Nanobody substitutions against a bacterial Imm33 domain-containing protein

A glutamate on a helix of the target, a bacterial immunity protein containing an Imm33 domain, sat among the CDR2 serines of the starting nanobody. Beside it, CDR3 lay across strands bearing hydrophobic and acidic side chains and reached a polar loop.

Target sequence: MINNSDFGGFIVSNNILEGKPIRYTFRDQSSIPQLNGWNLLSIEDDEEYLSDAANFKILGADSIYEIAPVMLEIFEAPYGTDLCWLYEEGVHVGFYDLIEERETTIEEILSSAK

Starting nanobody sequence: EVQLVESGGGLVQPGGSLRLSCAASGFTFGNYFMSWVRQAPGKGLEWVAVISSSGSNIDYVDSVKGRFTISRDNAKKSLYLQMNSLRAEDTAVYYCARARNMLQVQLVDALGVRGQGTLVTVSS

Computed backbone of the complex, before any changes:
Amino acid sequence: MINNSDFGGFIVSNNILEGKPIRYTFRDQSSIPQLNGWNLLSIEDDEEYLSDAANFKILGADSIYEIAPVMLEIFEAPYGTDLCWLYEEGVHVGFYDLIEERETTIEEILSSAK
Amino acid sequence: EVQLVESGGGLVQPGGSLRLSCAASGFTFGNYFMSWVRQAPGKGLEWVAVISSSGSNIDYVDSVKGRFTISRDNAKKSLYLQMNSLRAEDTAVYYCARARNMLQVQLVDALGVRGQGTLVTVSS
Repeated sequence: MINNSDFGGFIVSNNILEGKPIRYTFRDQSSIPQLNGWNLLSIEDDEEYLSDAANFKILGADSIYEIAPVMLEIFEAPYGTDLCWLYEEGVHVGFYDLIEERETTIEEILSSAK
Repeated sequence: EVQLVESGGGLVQPGGSLRLSCAASGFTFGNYFMSWVRQAPGKGLEWVAVISSSGSNIDYVDSVKGRFTISRDNAKKSLYLQMNSLRAEDTAVYYCARARNMLQVQLVDALGVRGQGTLVTVSS
């Protein structure tokens, strides 16, 4: 997949960078051209953790490729995409669409009108 | 569809008070941080206040601390801003916005979901 700065920045929980599981990924509209709208949150990110901006970093596609390469596969999903990561025995096996409230596939995520 | 509708703006004298409201619909209000941002005439967006999903974490820009109070009612899907001791520099269009984390709030331009705003004019 493509490793270049044209992807813009992802907002990522430090818990994820420290190896905790990703639980939520969503794409919000942004008027900052450097941000692509994607956010990645960990299962460990409770409300207090979420309340401290220092617990989050902005990462480029190169860094995302190292920790969550599937984000580059779904990169073009429309704004408003809101997903929960599904795991079996600690391995990411799929996504649950929080808007449609059902399990989904990468193909459906990319073709979904939001 | 996601909607945020602000109300409660108006003309007030310096030292006066106003209470802003924001009605939310189309999303699970209690799962989001909520924020007030403002835009003074000819200026960019400025973050004003934030309240966490449960209401347990609250913060303000320094210029409004002690004068403004943010609150929320999750049962009514409503956000509020009580503004006391208003000053001319508080004149702005005030927007409510939602977020999932504090970095989104502090990067104020990353708040893509906000209403049309309500005008507050502080003038003698």

All structures and changes in binding came from computation, not experiment. Residues are numbered sequentially along each chain, not by an antibody scheme. Every substitution was in the nanobody, and each mutant was compared with the reference, the best design up to that point.

With F33Y in CDR1 and S53K in CDR2, computed binding went down sharply. F33 had rested against target E47, L50 and S51, while S53 only grazed E47. The mutant had no reliable modelled position on the target, and the two effects could not be separated.

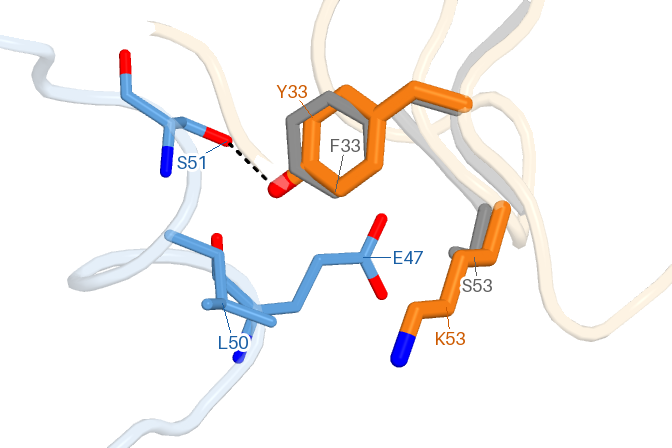
F33Y and S53K near target E47, L50 and S51, with old side chains gray, new ones orange and target residues blue. The close-ups each come from a single predicted structure, whose polar contacts are dashed; the description keeps to bonds found in a majority of the models.

F33N alone made predicted binding much weaker. No convincing complex emerged, suggesting that a small polar amide could not replace the phenyl ring against the target helix.

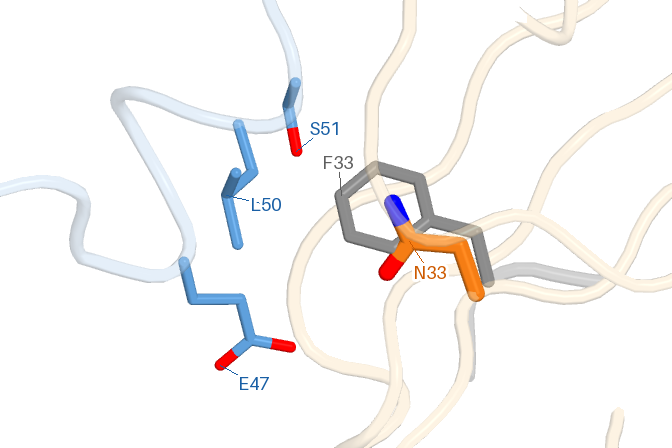
F33N near target E47, L50 and S51.

The pairing of S56N in CDR2 with G112E in CDR3 was computed to be unfavorable. N56 lost the serine's hydrogen bond to target E47. E112 still touched target Q29 but lacked the glycine's backbone hydrogen bond to it, and brought a negative charge close to target D28. The lost bonds or the repulsion could have been responsible.

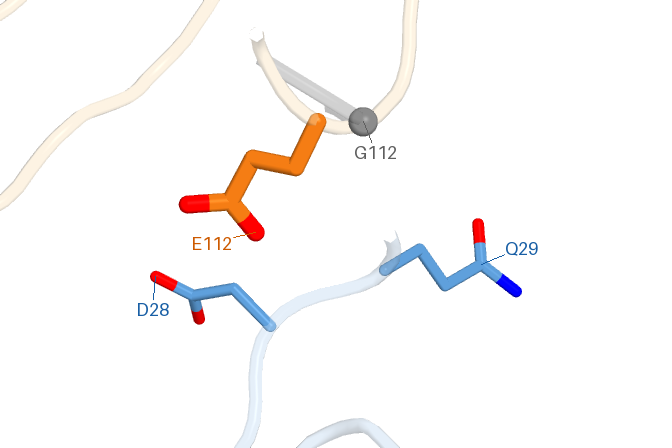
G112E beside target D28 and Q29.

Predicted binding was reduced by R100Y and Q106L, both in CDR3. R100 had lain against target F26 and formed a salt bridge with target D82. Tyrosine touched F26 and nearby D28 but could not replace the charge pair, a plausible cause of the drop. L106 made less contact with target A53 than glutamine had, and nanobody D109 lost its backbone-to-backbone hydrogen bond with target S31.

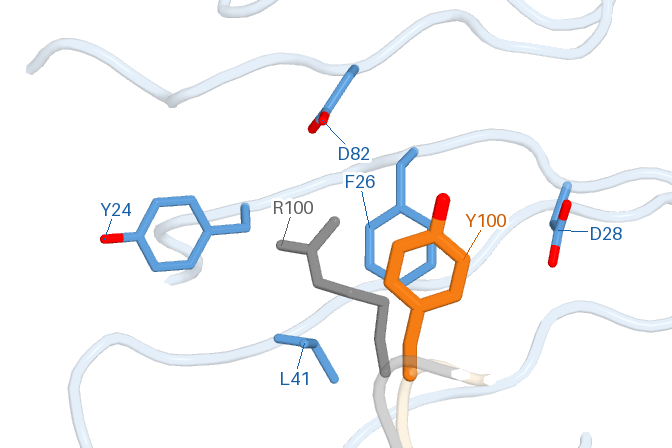
R100Y among target Y24, F26, D28, L41 and D82.

G112N left predicted binding essentially unchanged. Asparagine lay along target Q29, S30 and S31, trading the backbone bond with Q29 for a hydrogen bond to the S30 backbone. Nanobody A110 gained contact with target I32, while D109 lost its backbone pairing with target S31. Gains and losses apparently cancelled, and the starting design remained the reference.

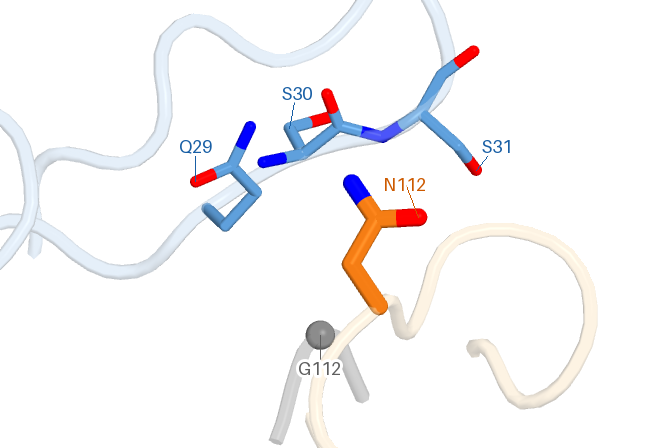
G112N beside target Q29, S30 and S31.

With N101F and M102K in CDR3, computed binding went up. N101 had hydrogen-bonded to target N39 and touched target F56. Phenylalanine gave up that bond but nestled among target I11, F26, N39, L41, L50 and F56, a largely hydrophobic patch suited to an aromatic ring. K102 kept the methionine's backbone hydrogen bond with target L50 and its contact with S51, but not those with D52 and A53. Nanobody Q106 drew back from target A53, and D109 lost its backbone pairing with target S31. Burial of the ring was the likeliest source of the gain, although neither substitution was tested alone. Both were carried forward.

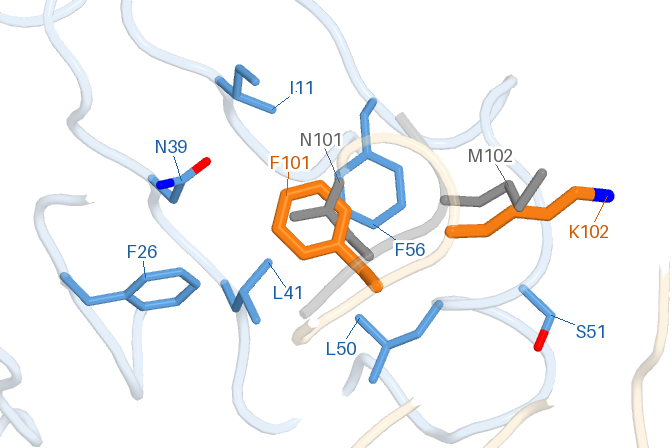
N101F and M102K with target I11, F26, N39, L41, L50, S51 and F56.

S52K in CDR2, together with R100L, greatly reduced predicted binding. The mutant could not be placed with confidence. It had lost both a serine that hydrogen-bonded to target E47 and the arginine that paired with target D82. Lysine complements glutamate in charge, but may have been too long here.

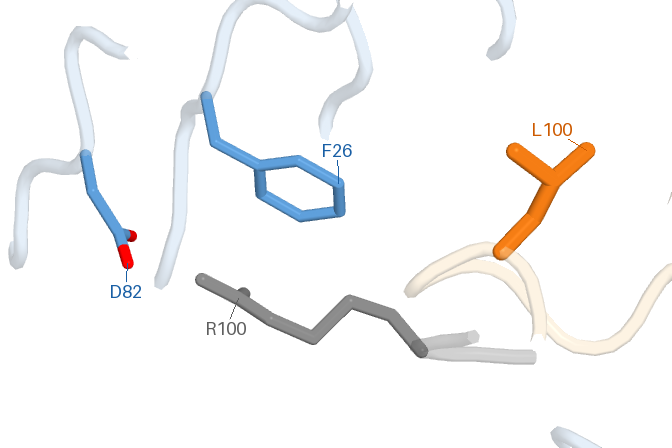
R100L with target F26 and D82, the mutant laid onto the reference's pose.

The combination of S52E and R100V was computed to be strongly unfavorable, with no dependable pose. Glutamate would put a like charge beside target E47, and valine could not form the salt bridge to target D82, so either might have been at fault.

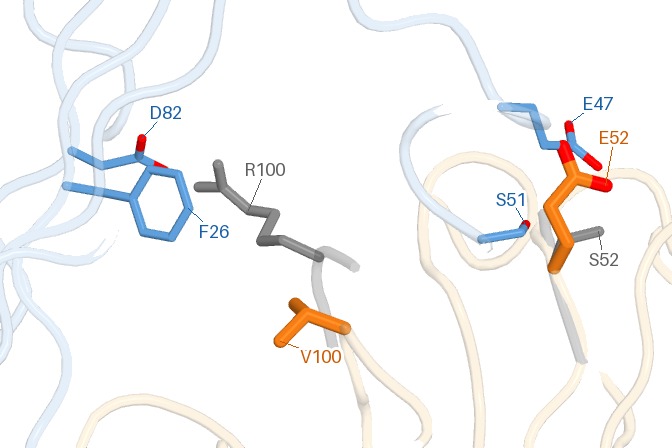
R100V and S52E with target F26, E47, S51 and D82, overlaid on the reference's pose.

For F33S with S54Y in CDR2, predicted binding was far weaker, and the bound arrangement was uncertain. S54 had hydrogen-bonded to target E47 through both backbone and side chain. Tyrosine may have crowded that site, while serine at 33 removed the ring that had covered target L50 and S51.

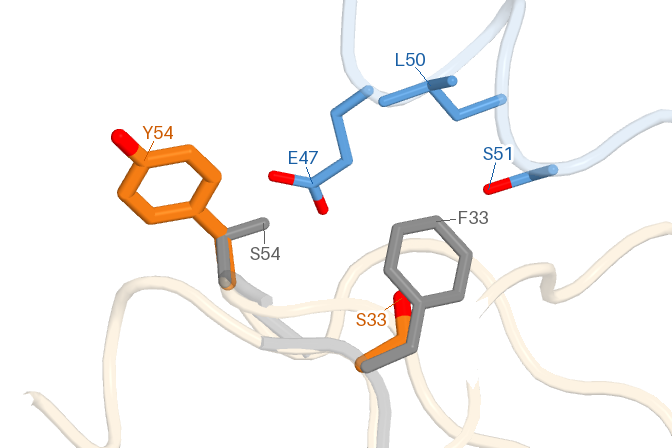
F33S and S54Y with target E47, L50 and S51, overlaid on the reference's pose.

R100L with Q106Y sent computed binding steeply down and left no trustworthy complex. Q106 had only brushed target A53, so the missing salt bridge to target D82 was the more obvious suspect, though the bulky tyrosine could have contributed.

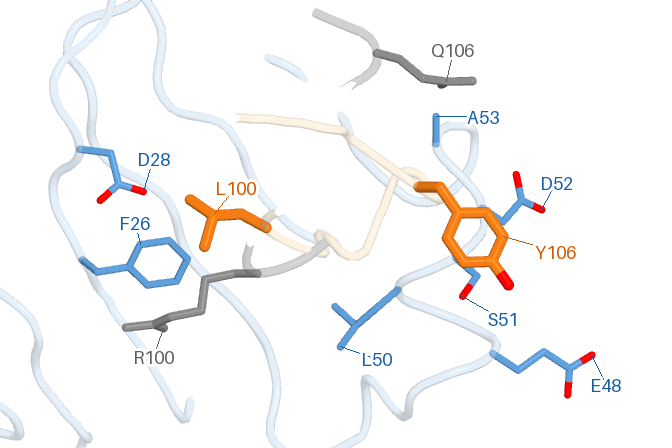
R100L and Q106Y with target F26, D28, E48, L50, S51, D52 and A53, overlaid on the reference's pose.

K102Y on its own reduced predicted binding greatly. Tyrosine kept the backbone bond with target L50 and the contact with S51, and also reached A53. Nanobody L107 gained contact with target L35, and D109 exchanged a hydrogen bond to target S30 for contact with S31. These modest shifts did not explain so large a loss.

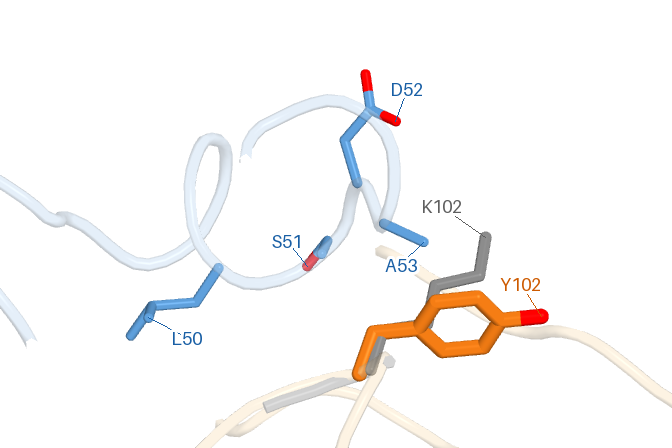
K102Y beside target L50, S51, D52 and A53.

Together, F33H and F101L were computed to be highly unfavorable. No clear binding mode was found. Histidine is more polar than the ring it replaced on the target helix, and leucine would probably cover less of the patch around target F26, L41 and F56.

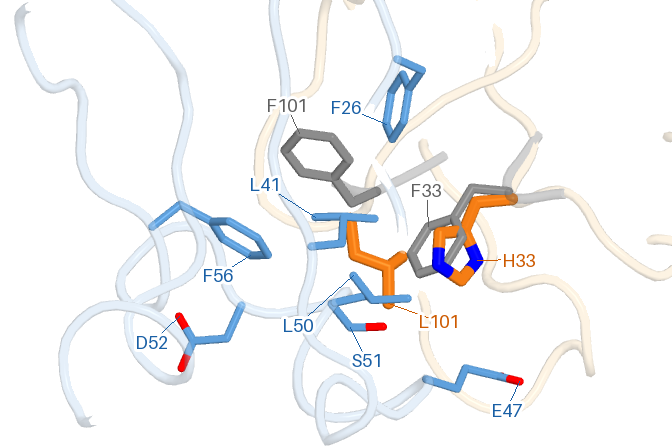
F101L and F33H with target F26, L41, E47, L50, S51, D52 and F56, overlaid on the reference's pose.

When S54D was paired with D109P in CDR3, computed binding went far down, and the mutant had no reliable placement. Aspartate at 54 may have repelled target E47. Proline removed the side chain that had hydrogen-bonded to target S30 and may also have strained CDR3.

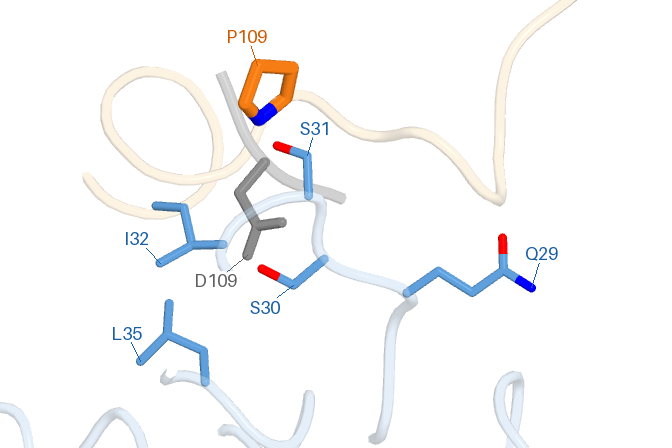
D109P near target Q29, S30, S31, I32 and L35.

Predicted binding was much weaker with F101W alone. No credible complex was obtained, but the result suggested that the hydrophobic patch that accepted phenylalanine had too little room for the larger indole.

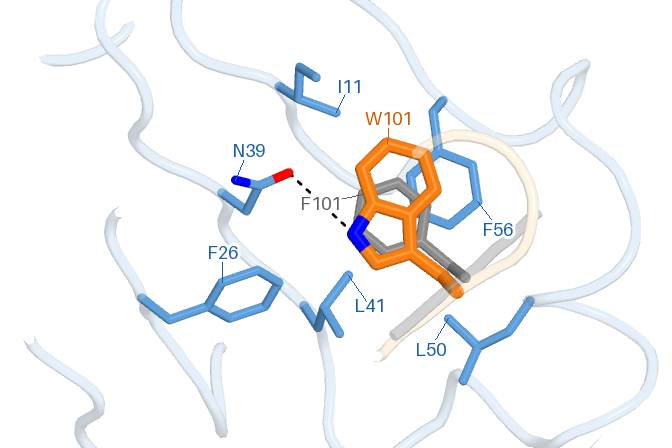
F101W among target I11, F26, N39, L41, L50 and F56.

G55I in CDR2 reduced predicted binding. Glycine had only skimmed target E47, and isoleucine made no lasting contact. Nanobody S53 and N57 gained hydrogen bonds to target E47 and S51, respectively, so the contacts did not account for the loss. The turn may have depended on glycine's backbone freedom.

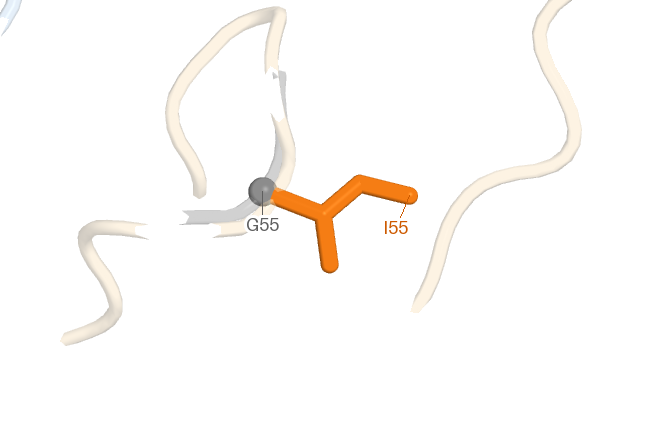
G55I, with no target residue close enough to be drawn.

With S53K and S56N, predicted binding stayed about level, and neither was kept. Lysine settled against target E47, whereas N56 lost the hydrogen bond to it and nanobody F33 slipped off it. These effects may have balanced. The tolerance of K53 here hinted that F33Y had been the greater problem in the first mutant.

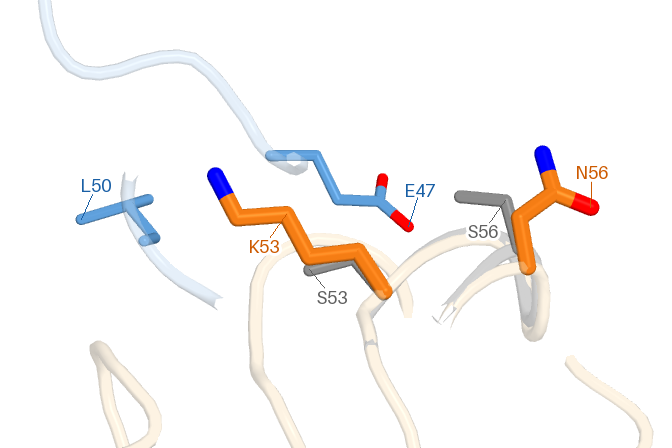
S53K and S56N near target E47 and L50.

Q106L alone improved predicted binding and entered the reference. Leucine, like glutamine, hardly reached target A53, and nanobody F33 lost its contact with target E47, so the contacts offered no explanation. The result did point to R100Y as the likely cause of the earlier loss with Q106L, although the background had since changed.

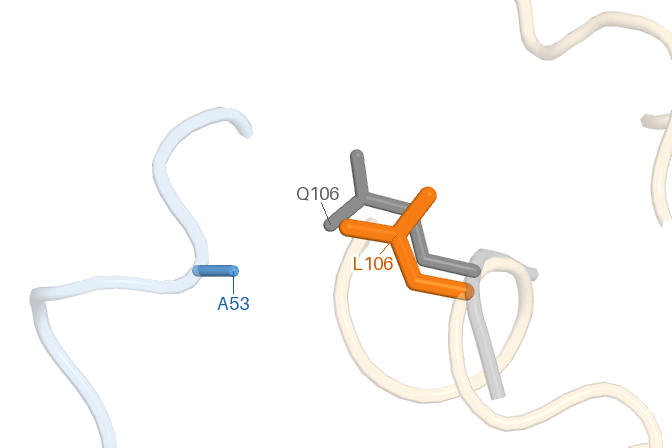
Q106L near target A53.

S53W with A110G in CDR3 was computed to be favorable, and both were carried forward. Where serine had scarcely met the target, tryptophan lay against target E47 and L50, and its backbone hydrogen-bonded to E47. Position 110 stayed at the fringe of target D28 and Q29. The indole's broad cover of the helix was the more plausible cause, but no mutant isolated it.

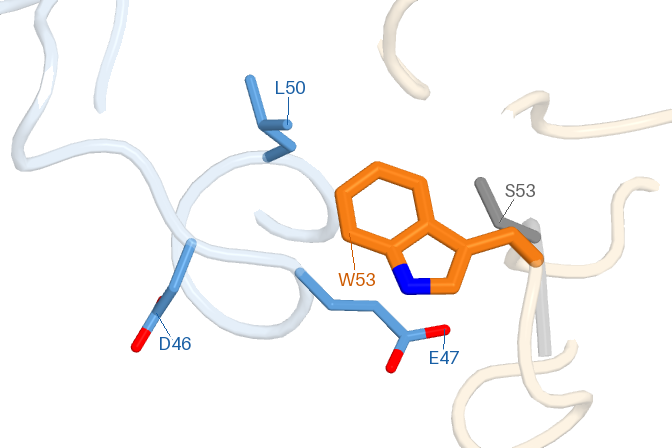
S53W beside target D46, E47 and L50.

S52H with K102E made predicted binding far weaker, leaving no well-defined complex. Histidine may have been too bulky for the serine's place against target E47. Glutamate at 102 reversed a charge beside target S51, which might have been costly on this acidic surface.

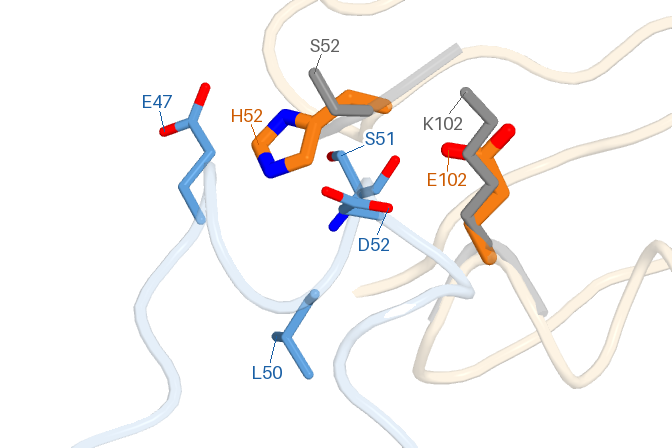
K102E and S52H with target E47, L50, S51 and D52, overlaid on the reference's pose.

The best design overall carried S53W, N101F, M102K, Q106L and A110G. Its predicted binding was much stronger than that of the starting nanobody, and its interface was modelled with confidence.

Final nanobody sequence: EVQLVESGGGLVQPGGSLRLSCAASGFTFGNYFMSWVRQAPGKGLEWVAVISWSGSNIDYVDSVKGRFTISRDNAKKSLYLQMNSLRAEDTAVYYCARARFKLQVLLVDGLGVRGQGTLVTVSS

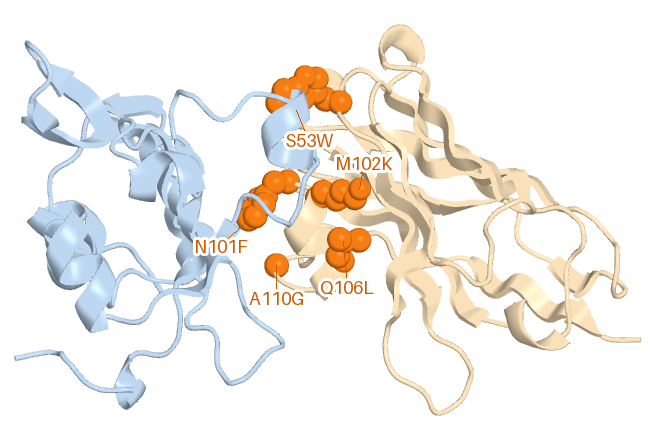
The whole final complex, with the target pale blue, the nanobody pale orange and side chains that differ from the start as orange spheres.

On the target's strands, the predictions favored a binder with phenylalanine at 101, filling the patch around target I11, F26, L41 and F56, and arginine at 100, lying on target F26 and pairing with D82. On the helix, they favored small hydrogen-bonding serines at 52, 54 and 56 around target E47, with nanobody F33 and W53 covering target L50 and K102 bonded to its backbone. Glycine at 55 and leucine at 106 were preferred despite little direct contact.

The clearest things to avoid, each computed to be unfavorable alone, were asparagine at 33, isoleucine at 55, tryptophan at 101 and tyrosine at 102. Paired substitutions argued less directly against any other replacement of F33, loss of R100, bulky side chains at 52 or 54, and new negative charges near the target's acidic residues.